# Recognizing a Mixed Surface on an Anaerolineae Nucleotidyl Transferase Domain

A surface that sets oily side chains beside charged ones poses two problems: a binder must fit the nonpolar parts closely, and it must compensate any charge that it strips of water. A nanobody faced such a site on a polymerase nucleotidyl transferase domain-containing protein from unclassified Anaerolineae, where aromatic and aliphatic residues lay among acidic loops.

Target sequence, possibly one domain of the protein: MAQSVAQISRLHGLDKKARLSRAVRASLSNFQNRALAMYPDAISRIILYGSYARGDATPESDLDVMVVIRREKQPTKTYIGGPGDIRWKKLVNAAVDSMVDDGPFVSVMVVGEEMYQSELPVTEAARDEGMVLWTAQPT

Starting nanobody: QVQLQESGGGLVQAGGSLRLSCAASGSDISGYQVGWYRQAPGKQREFVAISVLERTAEAGSVKGRFTISRDNAKNTVYLQMNSLEPEDTAVYYCNVRVLITHYWGQGTQVTVSA

Structure prediction before any mutation:
Amino acid sequence: MAQSVAQISRLHGLDKKARLSRAVRASLSNFQNRALAMYPDAISRIILYGSYARGDATPESDLDVMVVIRREKQPTKTYIGGPGDIRWKKLVNAAVDSMVDDGPFVSVMVVGEEMYQSELPVTEAARDEGMVLWTAQPT
Amino acid sequence: QVQLQESGGGLVQAGGSLRLSCAASGSDISGYQVGWYRQAPGKQREFVAISVLERTAEAGSVKGRFTISRDNAKNTVYLQMNSLEPEDTAVYYCNVRVLITHYWGQGTQVTVSA
Repeated sequence: MAQSVAQISRLHGLDKKARLSRAVRASLSNFQNRALAMYPDAISRIILYGSYARGDATPESDLDVMVVIRREKQPTKTYIGGPGDIRWKKLVNAAVDSMVDDGPFVSVMVVGEEMYQSELPVTEAARDEGMVLWTAQPT
Repeated sequence: QVQLQESGGGLVQAGGSLRLSCAASGSDISGYQVGWYRQAPGKQREFVAISVLERTAEAGSVKGRFTISRDNAKNTVYLQMNSLEPEDTAVYYCNVRVLITHYWGQGTQVTVSA
């Protein structure tokens, strides 16, 4: 297994308010492993946000995950996180593939670093309330 | 910029069926994540069904009974609701996610009587 329950268990020390069930932890581990296998150099952060990060999720809540894409030295015409972004398409499929039986829908949002730092409600929530599941080494 | 209008809600007996529609205007919603959520009195809004790329997912409580679909030519999203139970009583909301922005309709009431 490319990722273990032990790696997810280390996240408990960062946010005791996010009481994650076994199904939720499995989905997050599955997603992180698939995402990093596909984009080990492009991803700067993977963040759990929303109700699961706040600790007020219900069994019917979405499992909200944000993937932050590292700044590119040579910007392309591809809009980060939109339908024309192949990385978004592959990460969405990875999120659906990461779901477990009777687990929540894994909802993935892909943003660039500049959008992540913006003052929009969703990105502020991710920064203020989110649990960082993985972060890249500084380069 | 996307406007969503739900229809098809109403009162139905337990065991019955309804089909909800969500007409989108302002932008073509093909290629974006679309979904149905519901909110019962005194509860948080919760996931019912999602369609994204050619994948669908349903909440466990409605799996096998509810089916999301879309008609891109009509820019419309549907929720077929079969074998309705009183616990399905709620306001049902259509959602479209465009990049980081969620667009919501005004909701349509579904009431399932015993």

Numbering runs sequentially along each chain and follows no antibody scheme. All structures and outcomes were computed, with effects drawn from comparisons of predicted interfaces, and none was measured. Each variant was built on the best design so far, called the parent sequence.

## 1. Positions 50, 99 and 100

The first variant put tryptophan in place of Ile50 in the binder's CDR2, with phenylalanine in place of Leu99 and arginine in place of Ile100 in CDR3. Ile50 had rested on the target's Phe105, Leu99 had grazed its Gly81, Gly82 and Met109, and Ile100 had met its Met109, Leu120 and Val122.

The set was predicted to underperform the parent sequence by a wide margin and was dropped. No reliable binding arrangement emerged. Added bulk or a charge among nonpolar neighbors could have been responsible, but the swaps could not be separated.

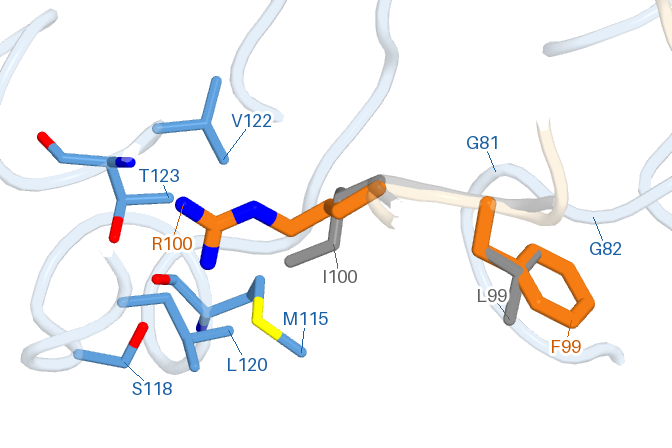
Arginine in place of Ile100 and phenylalanine in place of Leu99, overlaid on the earlier pose near target Gly81, Gly82, Leu120 and Val122, with old side chains gray, new ones orange and target residues blue. In every panel, a dashed line is a polar contact in that particular model; the text follows the consensus of the predictions, so the two can differ.

## 2. Position 99

Proline was tried in place of the binder's Leu99, which only brushed the target's Gly81, Gly82 and Met109.

In predicted binding this was neither a gain nor a loss, and leucine stayed. Proline just reached the target's Gly81. Since a shorter, backbone-restricting residue served about as well, the leucine probably contributed little.

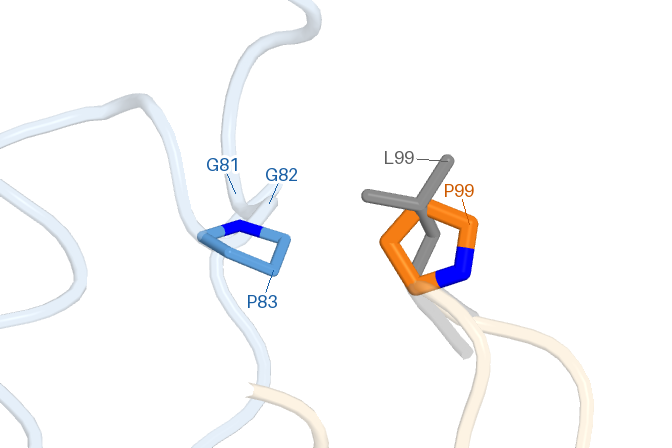
Proline in place of Leu99, with target Gly81, Gly82 and Pro83.

## 3. Position 52

Tryptophan went in place of the binder's Val52, a CDR2 residue lying against Trp88 and Val92 on a target helix.

The modelled hold on the target became looser, so valine was retained. The variant could not be placed with confidence. A rigid indole may have been too large for the space beside the helix.

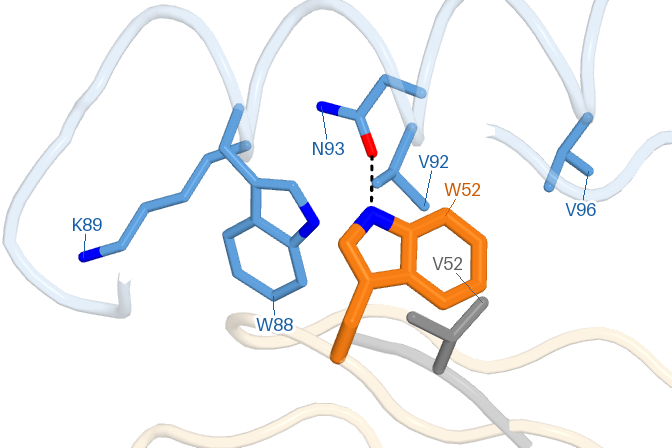
Tryptophan in place of Val52, with target Trp88, Lys89, Val92 and Val96.

## 4. Positions 32, 33 and 99

This variant carried tryptophan in place of Tyr32 and serine in place of Gln33, both in CDR1, plus glycine in place of Leu99. On the target, Tyr32 had touched Pro83, Gln33 had touched Phe105, and Leu99 had skimmed the edge of the site.

The three swaps together matched the parent sequence in the predictions and were not adopted. Tryptophan still met the target's Pro83, as aromatic faces often do with proline rings. Serine made no lasting contact, and glycine grazed the target's Tyr79, Gly81 and Met109. These positions appeared permissive, although gains and losses might have cancelled.

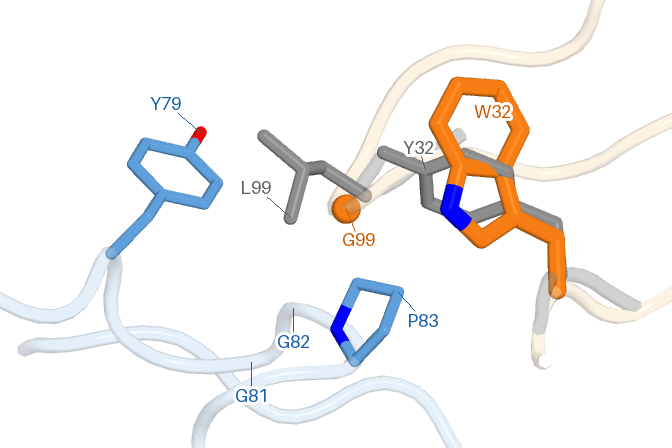
Glycine in place of Leu99 and tryptophan in place of Tyr32, with target Tyr79, Gly81, Gly82 and Pro83.

## 5. Position 55

Serine was introduced in place of the binder's Arg55. This CDR2 arginine had hydrogen-bonded to the target's Asn93, lain along its Val96 and formed a salt bridge with its Asp97.

For expected binding, the swap was a step backward, and arginine remained. No dependable pose was found. Serine has neither the reach nor the charge of arginine, so it presumably could not replace those polar and nonpolar contacts.

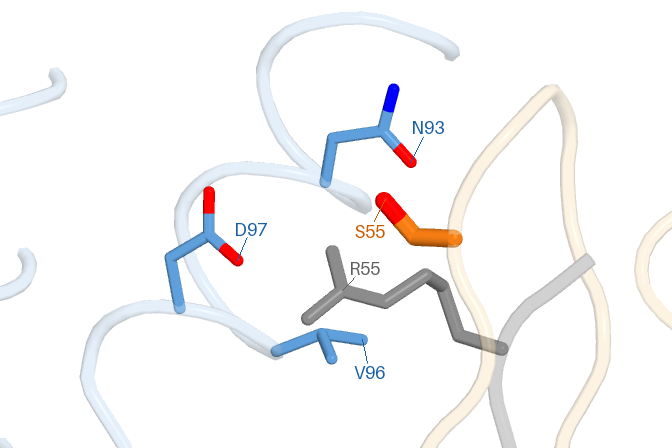
Serine in place of Arg55, with target Asn93, Val96 and Asp97.

## 6. Position 100

Phenylalanine stood in place of the binder's Ile100, whose target neighbors were Met109, Leu120 and Val122.

The computed hold was neither tighter nor looser, and the swap was set aside. The ring settled against the target's Met115 instead, while the binder's Arg97 lost its hydrogen bond to target Ser107. This nonpolar region seemed to offer alternative resting places of similar value.

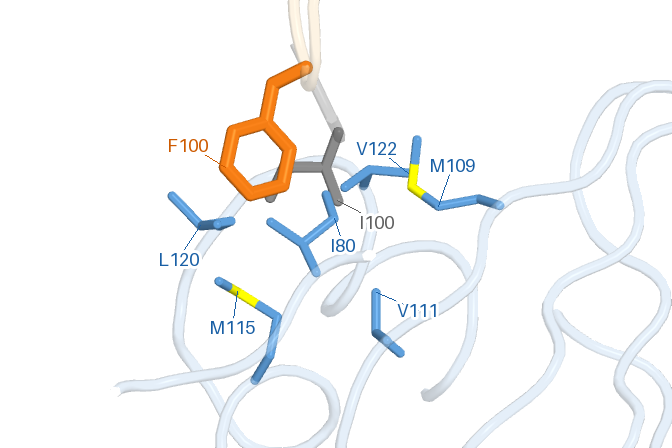
Phenylalanine in place of Ile100, with target Met109, Met115, Leu120 and Val122.

## 7. Positions 28, 52 and 100

The binder received serine in place of Asp28, isoleucine in place of Val52 and leucine in place of Ile100. Asp28, in CDR1, had no regular partner. Val52 had touched the target's Trp88 and Val92, and Ile100 its Met109, Leu120 and Val122.

The combination was predicted to perform on a par with the parent sequence, which stood. Ser28 stayed unengaged, Ile52 kept valine's partners, and Leu100 met the target's Tyr49, Met109 and Val122. Exchanging one aliphatic group for another probably preserved the character of both contacts.

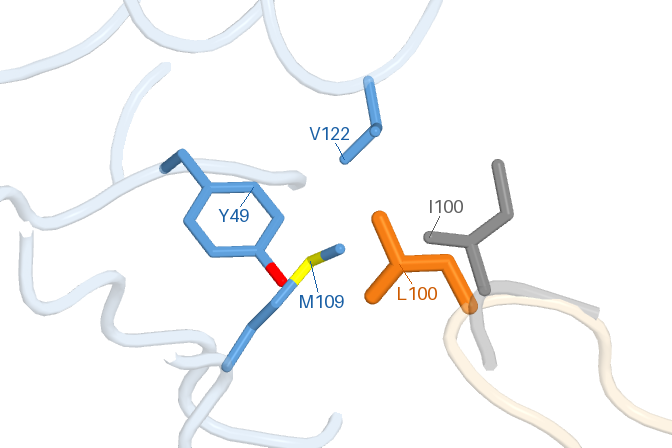
Leucine in place of Ile100, with the old binder overlaid on the new pose beside target Tyr49, Met109 and Val122.

## 8. Position 53

Glutamate was put in place of the binder's Leu53, which lay in CDR2 against the target's Trp88, Lys89 and Val92.

In terms of predicted binding this was an improvement, and the variant became the parent sequence. Glutamate kept the same neighbors. Elsewhere, binder Gln44 gained a hydrogen bond to target Thr58, and binder Gln33 left target Phe105. The binder's Arg55 pressed closer to target Asp97 but lost its hydrogen bond to Asn93. Attraction between the carboxylate and the target's Lys89 may have helped, although no salt bridge appeared and the small rearrangements could equally have mattered.

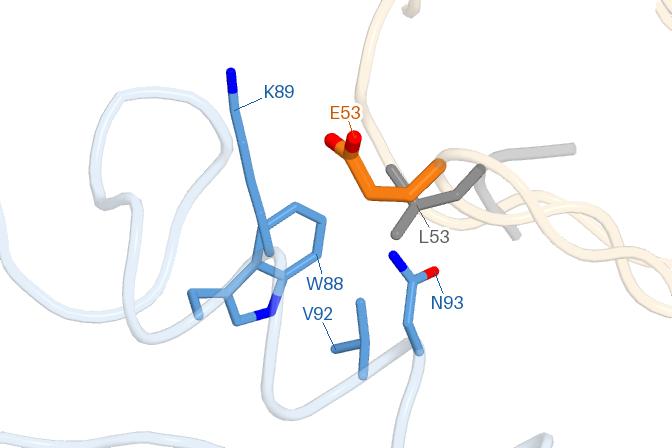
Glutamate in place of Leu53, with target Trp88, Lys89, Val92 and Asn93.

## 9. Positions 50, 52 and 57

Three CDR2 swaps came together: valine in place of Ile50, phenylalanine in place of Val52 and tryptophan in place of Ala57. The old residues had touched, respectively, the target's Phe105, its Trp88 and Val92, and its Met99.

The expected hold loosened, and none was kept. Val50 still met target Phe105, Phe52 extended to target Lys89 and Asn93, and Trp57 spanned target Met99 and Phe105. The binder's Arg55 regained its bond to Asn93 but eased away from Asp97, its Glu53 left Trp88, and its Gln44 released Thr58. The larger rings may have gained contact by displacing their neighbors, though no single swap could be blamed.

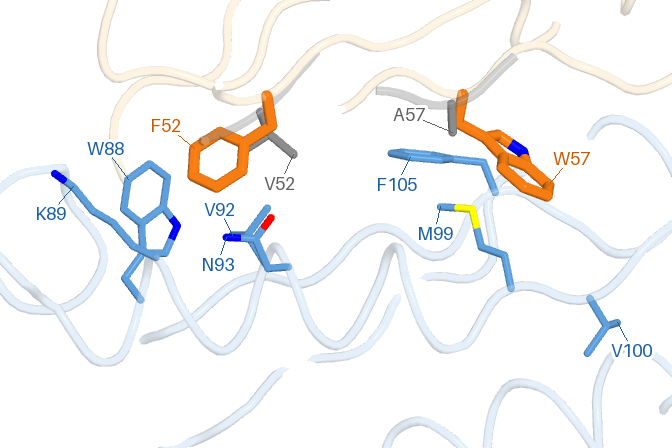
Phenylalanine in place of Val52 and tryptophan in place of Ala57, with target Trp88, Val92, Met99 and Phe105.

## 10. Position 50

Leucine was tested in place of the binder's Ile50, which sat against the target's Phe105.

This variant fell far below the parent sequence in the predictions and was discarded. Leucine still touched the same ring, so the contacts did not explain the loss. The two isomers branch at different carbons, and isoleucine's branch next to the backbone may have mattered for the fit or for the shape of CDR2.

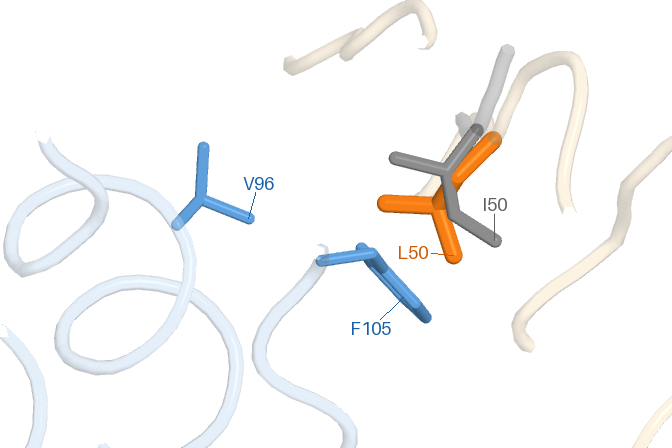
Leucine in place of Ile50, with target Val96 and Phe105.

## 11. Positions 31, 32 and 50

The binder took tyrosine in place of Gly31, arginine in place of Tyr32 and threonine in place of Ile50. Gly31, in CDR1, had been in faint contact with the target's Pro83 and Trp88. Tyr32 had rested on its Pro83, and Ile50 on its Phe105.

Modelled binding took a large step backward, leaving the parent sequence unchanged. The complex had no trustworthy pose. Threonine kept isoleucine's branching while adding polarity and losing size, a plausible liability beside an aromatic ring, but either CDR1 swap could also have contributed.

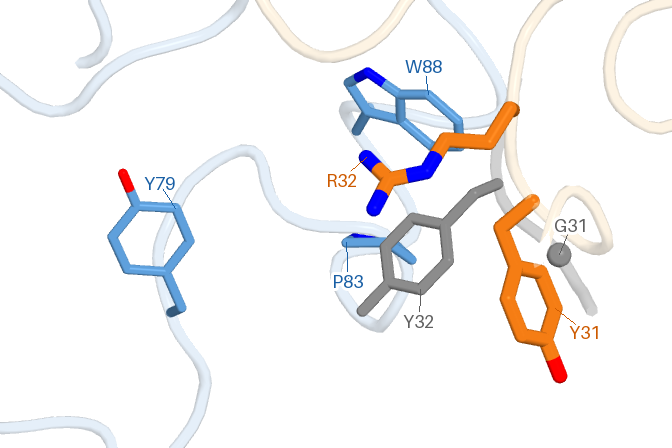
Tyrosine in place of Gly31 and arginine in place of Tyr32, with target Tyr79, Pro83 and Trp88.

## 12. Position 102

Arginine went in place of the binder's His102, a CDR3 residue with no consistent target contact.

The predicted hold became tighter, and this variant took over as the parent sequence. Arg102 formed a salt bridge with the target's Asp62, while binder Val52 slipped off target Trp88. Arginine is longer than histidine and reliably charged at neutral pH, which probably allowed an idle position to engage the acidic loop.

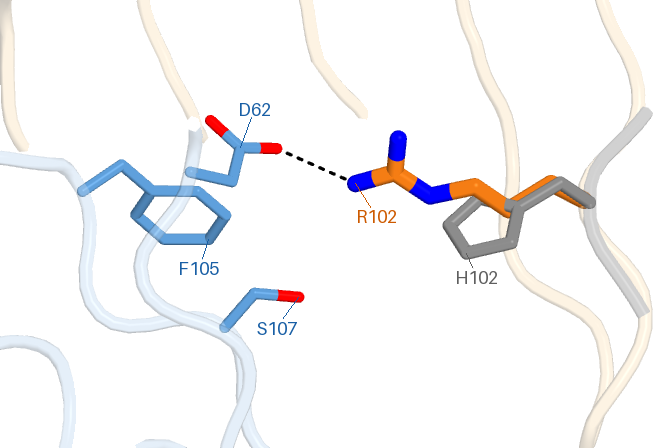
Arginine in place of His102, with target Asp62, Phe105 and Ser107.

## 13. Position 31

Phenylalanine was installed in place of the binder's Gly31, which had lightly touched the target's Pro83 and Trp88.

By computation it underperformed the parent sequence severely, and glycine stayed. Yet the ring lay on target Pro83, binder Val52 returned to target Trp88, and binder Arg102 added a salt bridge to target Asp64. These apparently favorable contacts left the loss unexplained.

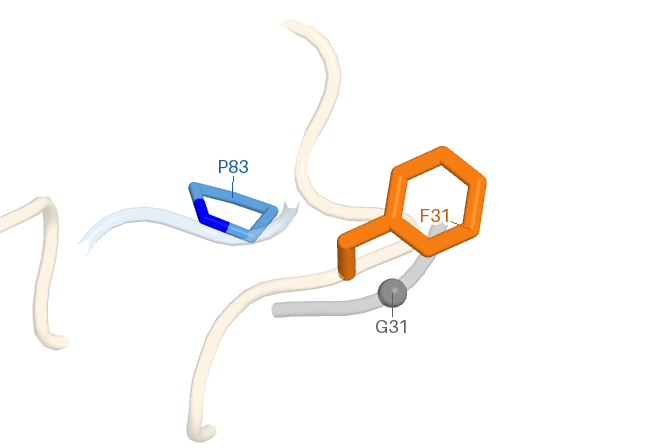
Phenylalanine in place of Gly31, with target Pro83.

## 14. Positions 52, 53 and 97

This variant had isoleucine in place of Val52, leucine in place of Glu53 and lysine in place of Arg97. In the parent sequence, Val52 touched the target's Val92 and Val96, and Glu53 its Lys89. Arg97, in CDR3, hydrogen-bonded to the target's Ser107 and the backbone of its Val108.

For predicted binding the set was an improvement, and it became the parent sequence. The pose shifted. Ile52 met the target's Trp88, Val92 and Phe105, Leu53 covered its Trp88, Lys89 and Val92, and Lys97 formed salt bridges with its Asp62 and Asp64. The binder's Gln33 now hydrogen-bonded to Asp62 and touched Phe105, its Tyr37 moved from Asp62 to Glu60, and its Tyr32 left Pro83.

Better charge pairing and fuller nonpolar packing may have acted together, but no swap could be credited alone. Glutamate's earlier advantage at position 53 did not make it indispensable.

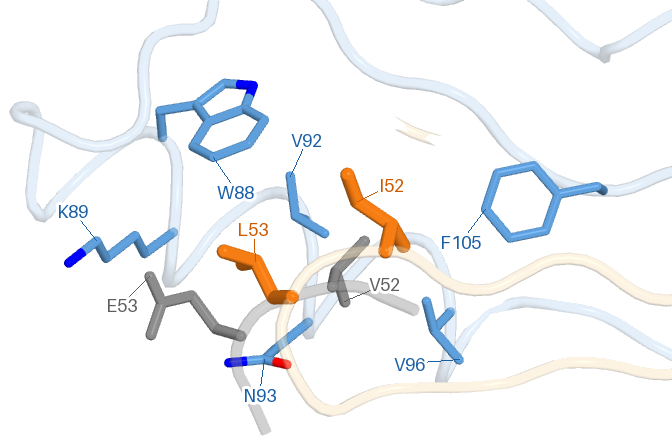
Isoleucine in place of Val52 and leucine in place of Glu53, with target Trp88, Lys89, Val92 and Phe105.

## 15. Position 102

Lysine was tried in place of the binder's Arg102, a salt-bridge partner of the target's Asp62.

The modelled hold neither tightened nor loosened, and arginine was retained. Lysine made the same bridge, suggesting that a positive charge on a long side chain mattered more than the form of the charged group.

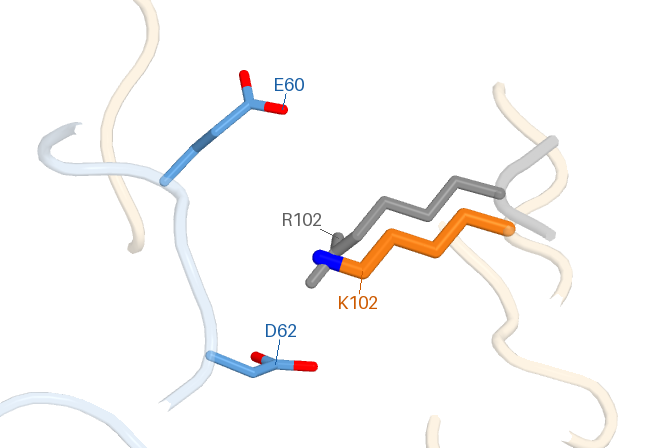
Lysine in place of Arg102, with target Glu60 and Asp62.

## 16. Positions 28, 31 and 100

The swaps were serine in place of Asp28, phenylalanine in place of Gly31 and leucine in place of Ile100. Asp28 had no stable contact, Gly31 grazed the target's Trp88, and Ile100 touched its Val122.

The variant was predicted to match the parent sequence and was not carried forward. Ser28 remained free, Phe31 met target Pro83, and Leu100 met target Pro121 and Val122. Phe31 had been costly on its own in an earlier parent, so its effect appeared to depend on context, perhaps the shifted pose or the accompanying swaps.

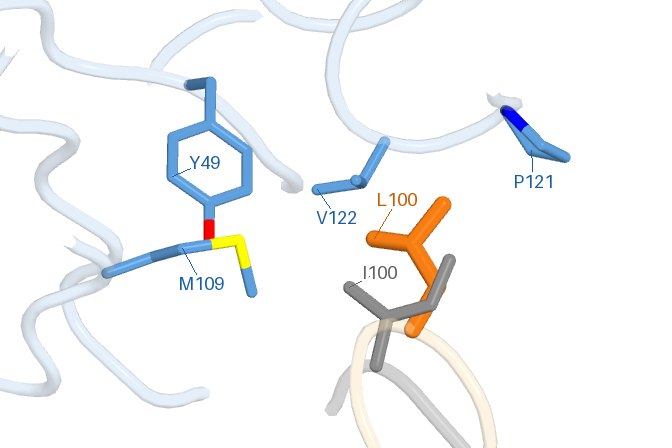
Leucine in place of Ile100, with target Tyr49, Met109, Pro121 and Val122.

## 17. Positions 50, 55 and 56

The binder's CDR2 received tyrosine in place of Ile50, isoleucine in place of Arg55 and asparagine in place of Thr56. Ile50 had touched the target's Phe105, Arg55 had engaged its Asn93, Val96 and Asp97, and Thr56 had brushed its Val96.

Expected binding took a major step backward, and the variant was dropped. No convincing pose resulted. Two positions already found sensitive had changed at once, so a poorer fit against Phe105 and loss of the salt bridge to Asp97 were both plausible causes.

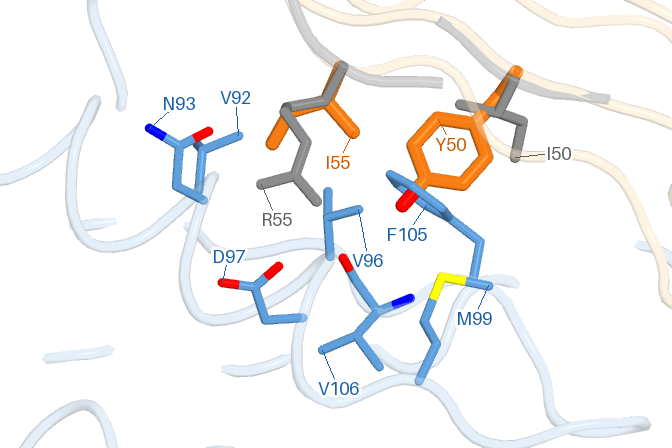
Isoleucine in place of Arg55 and tyrosine in place of Ile50, overlaid on the earlier pose near target Asn93, Val96, Asp97 and Phe105.

## The resulting design and the demands of the site

The best design was variant 14, with a confidently modelled interface and predicted binding far better than at the start. It carried isoleucine in place of Val52, lysine in place of Arg97 and arginine in place of His102, while position 53 had returned to leucine.

Final nanobody: QVQLQESGGGLVQAGGSLRLSCAASGSDISGYQVGWYRQAPGKQREFVAISILERTAEAGSVKGRFTISRDNAKNTVYLQMNSLEPEDTAVYYCNVKVLITRYWGQGTQVTVSA

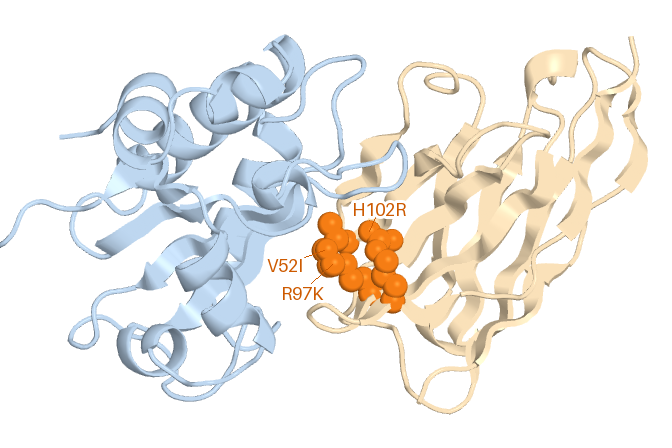
The whole final complex, with the target pale blue, the binder pale orange and the side chains that differ from the start as orange spheres.

Against the target's Trp88, Val92 and Phe105, the predictions favored moderately sized aliphatic side chains: isoleucine at binder position 50, isoleucine or valine at 52, and leucine at 53, where glutamate had also served in the earlier pose.

Around this core they favored positive charges facing the target's acids. The binder's Arg55 paired with Asp97, its Lys97 with Asp62 and Asp64, and arginine or lysine at 102 with Asp62. The framework took part too: binder Arg45 and Lys63 formed salt bridges with target Glu60 and Asp101, and the binder's backbone hydrogen-bonded to that of target Pro59 and Glu60. Binder positions 28 and 99 appeared less demanding, and position 100 accepted several nonpolar residues.

The predictions argued against large rings at binder position 52, loss of Arg55, and replacement of Ile50, where even leucine fared poorly and every other swap belonged to a losing set. A ring at position 31 was a risk that depended on context. Overall, they favored close nonpolar fit and paired charges over added bulk.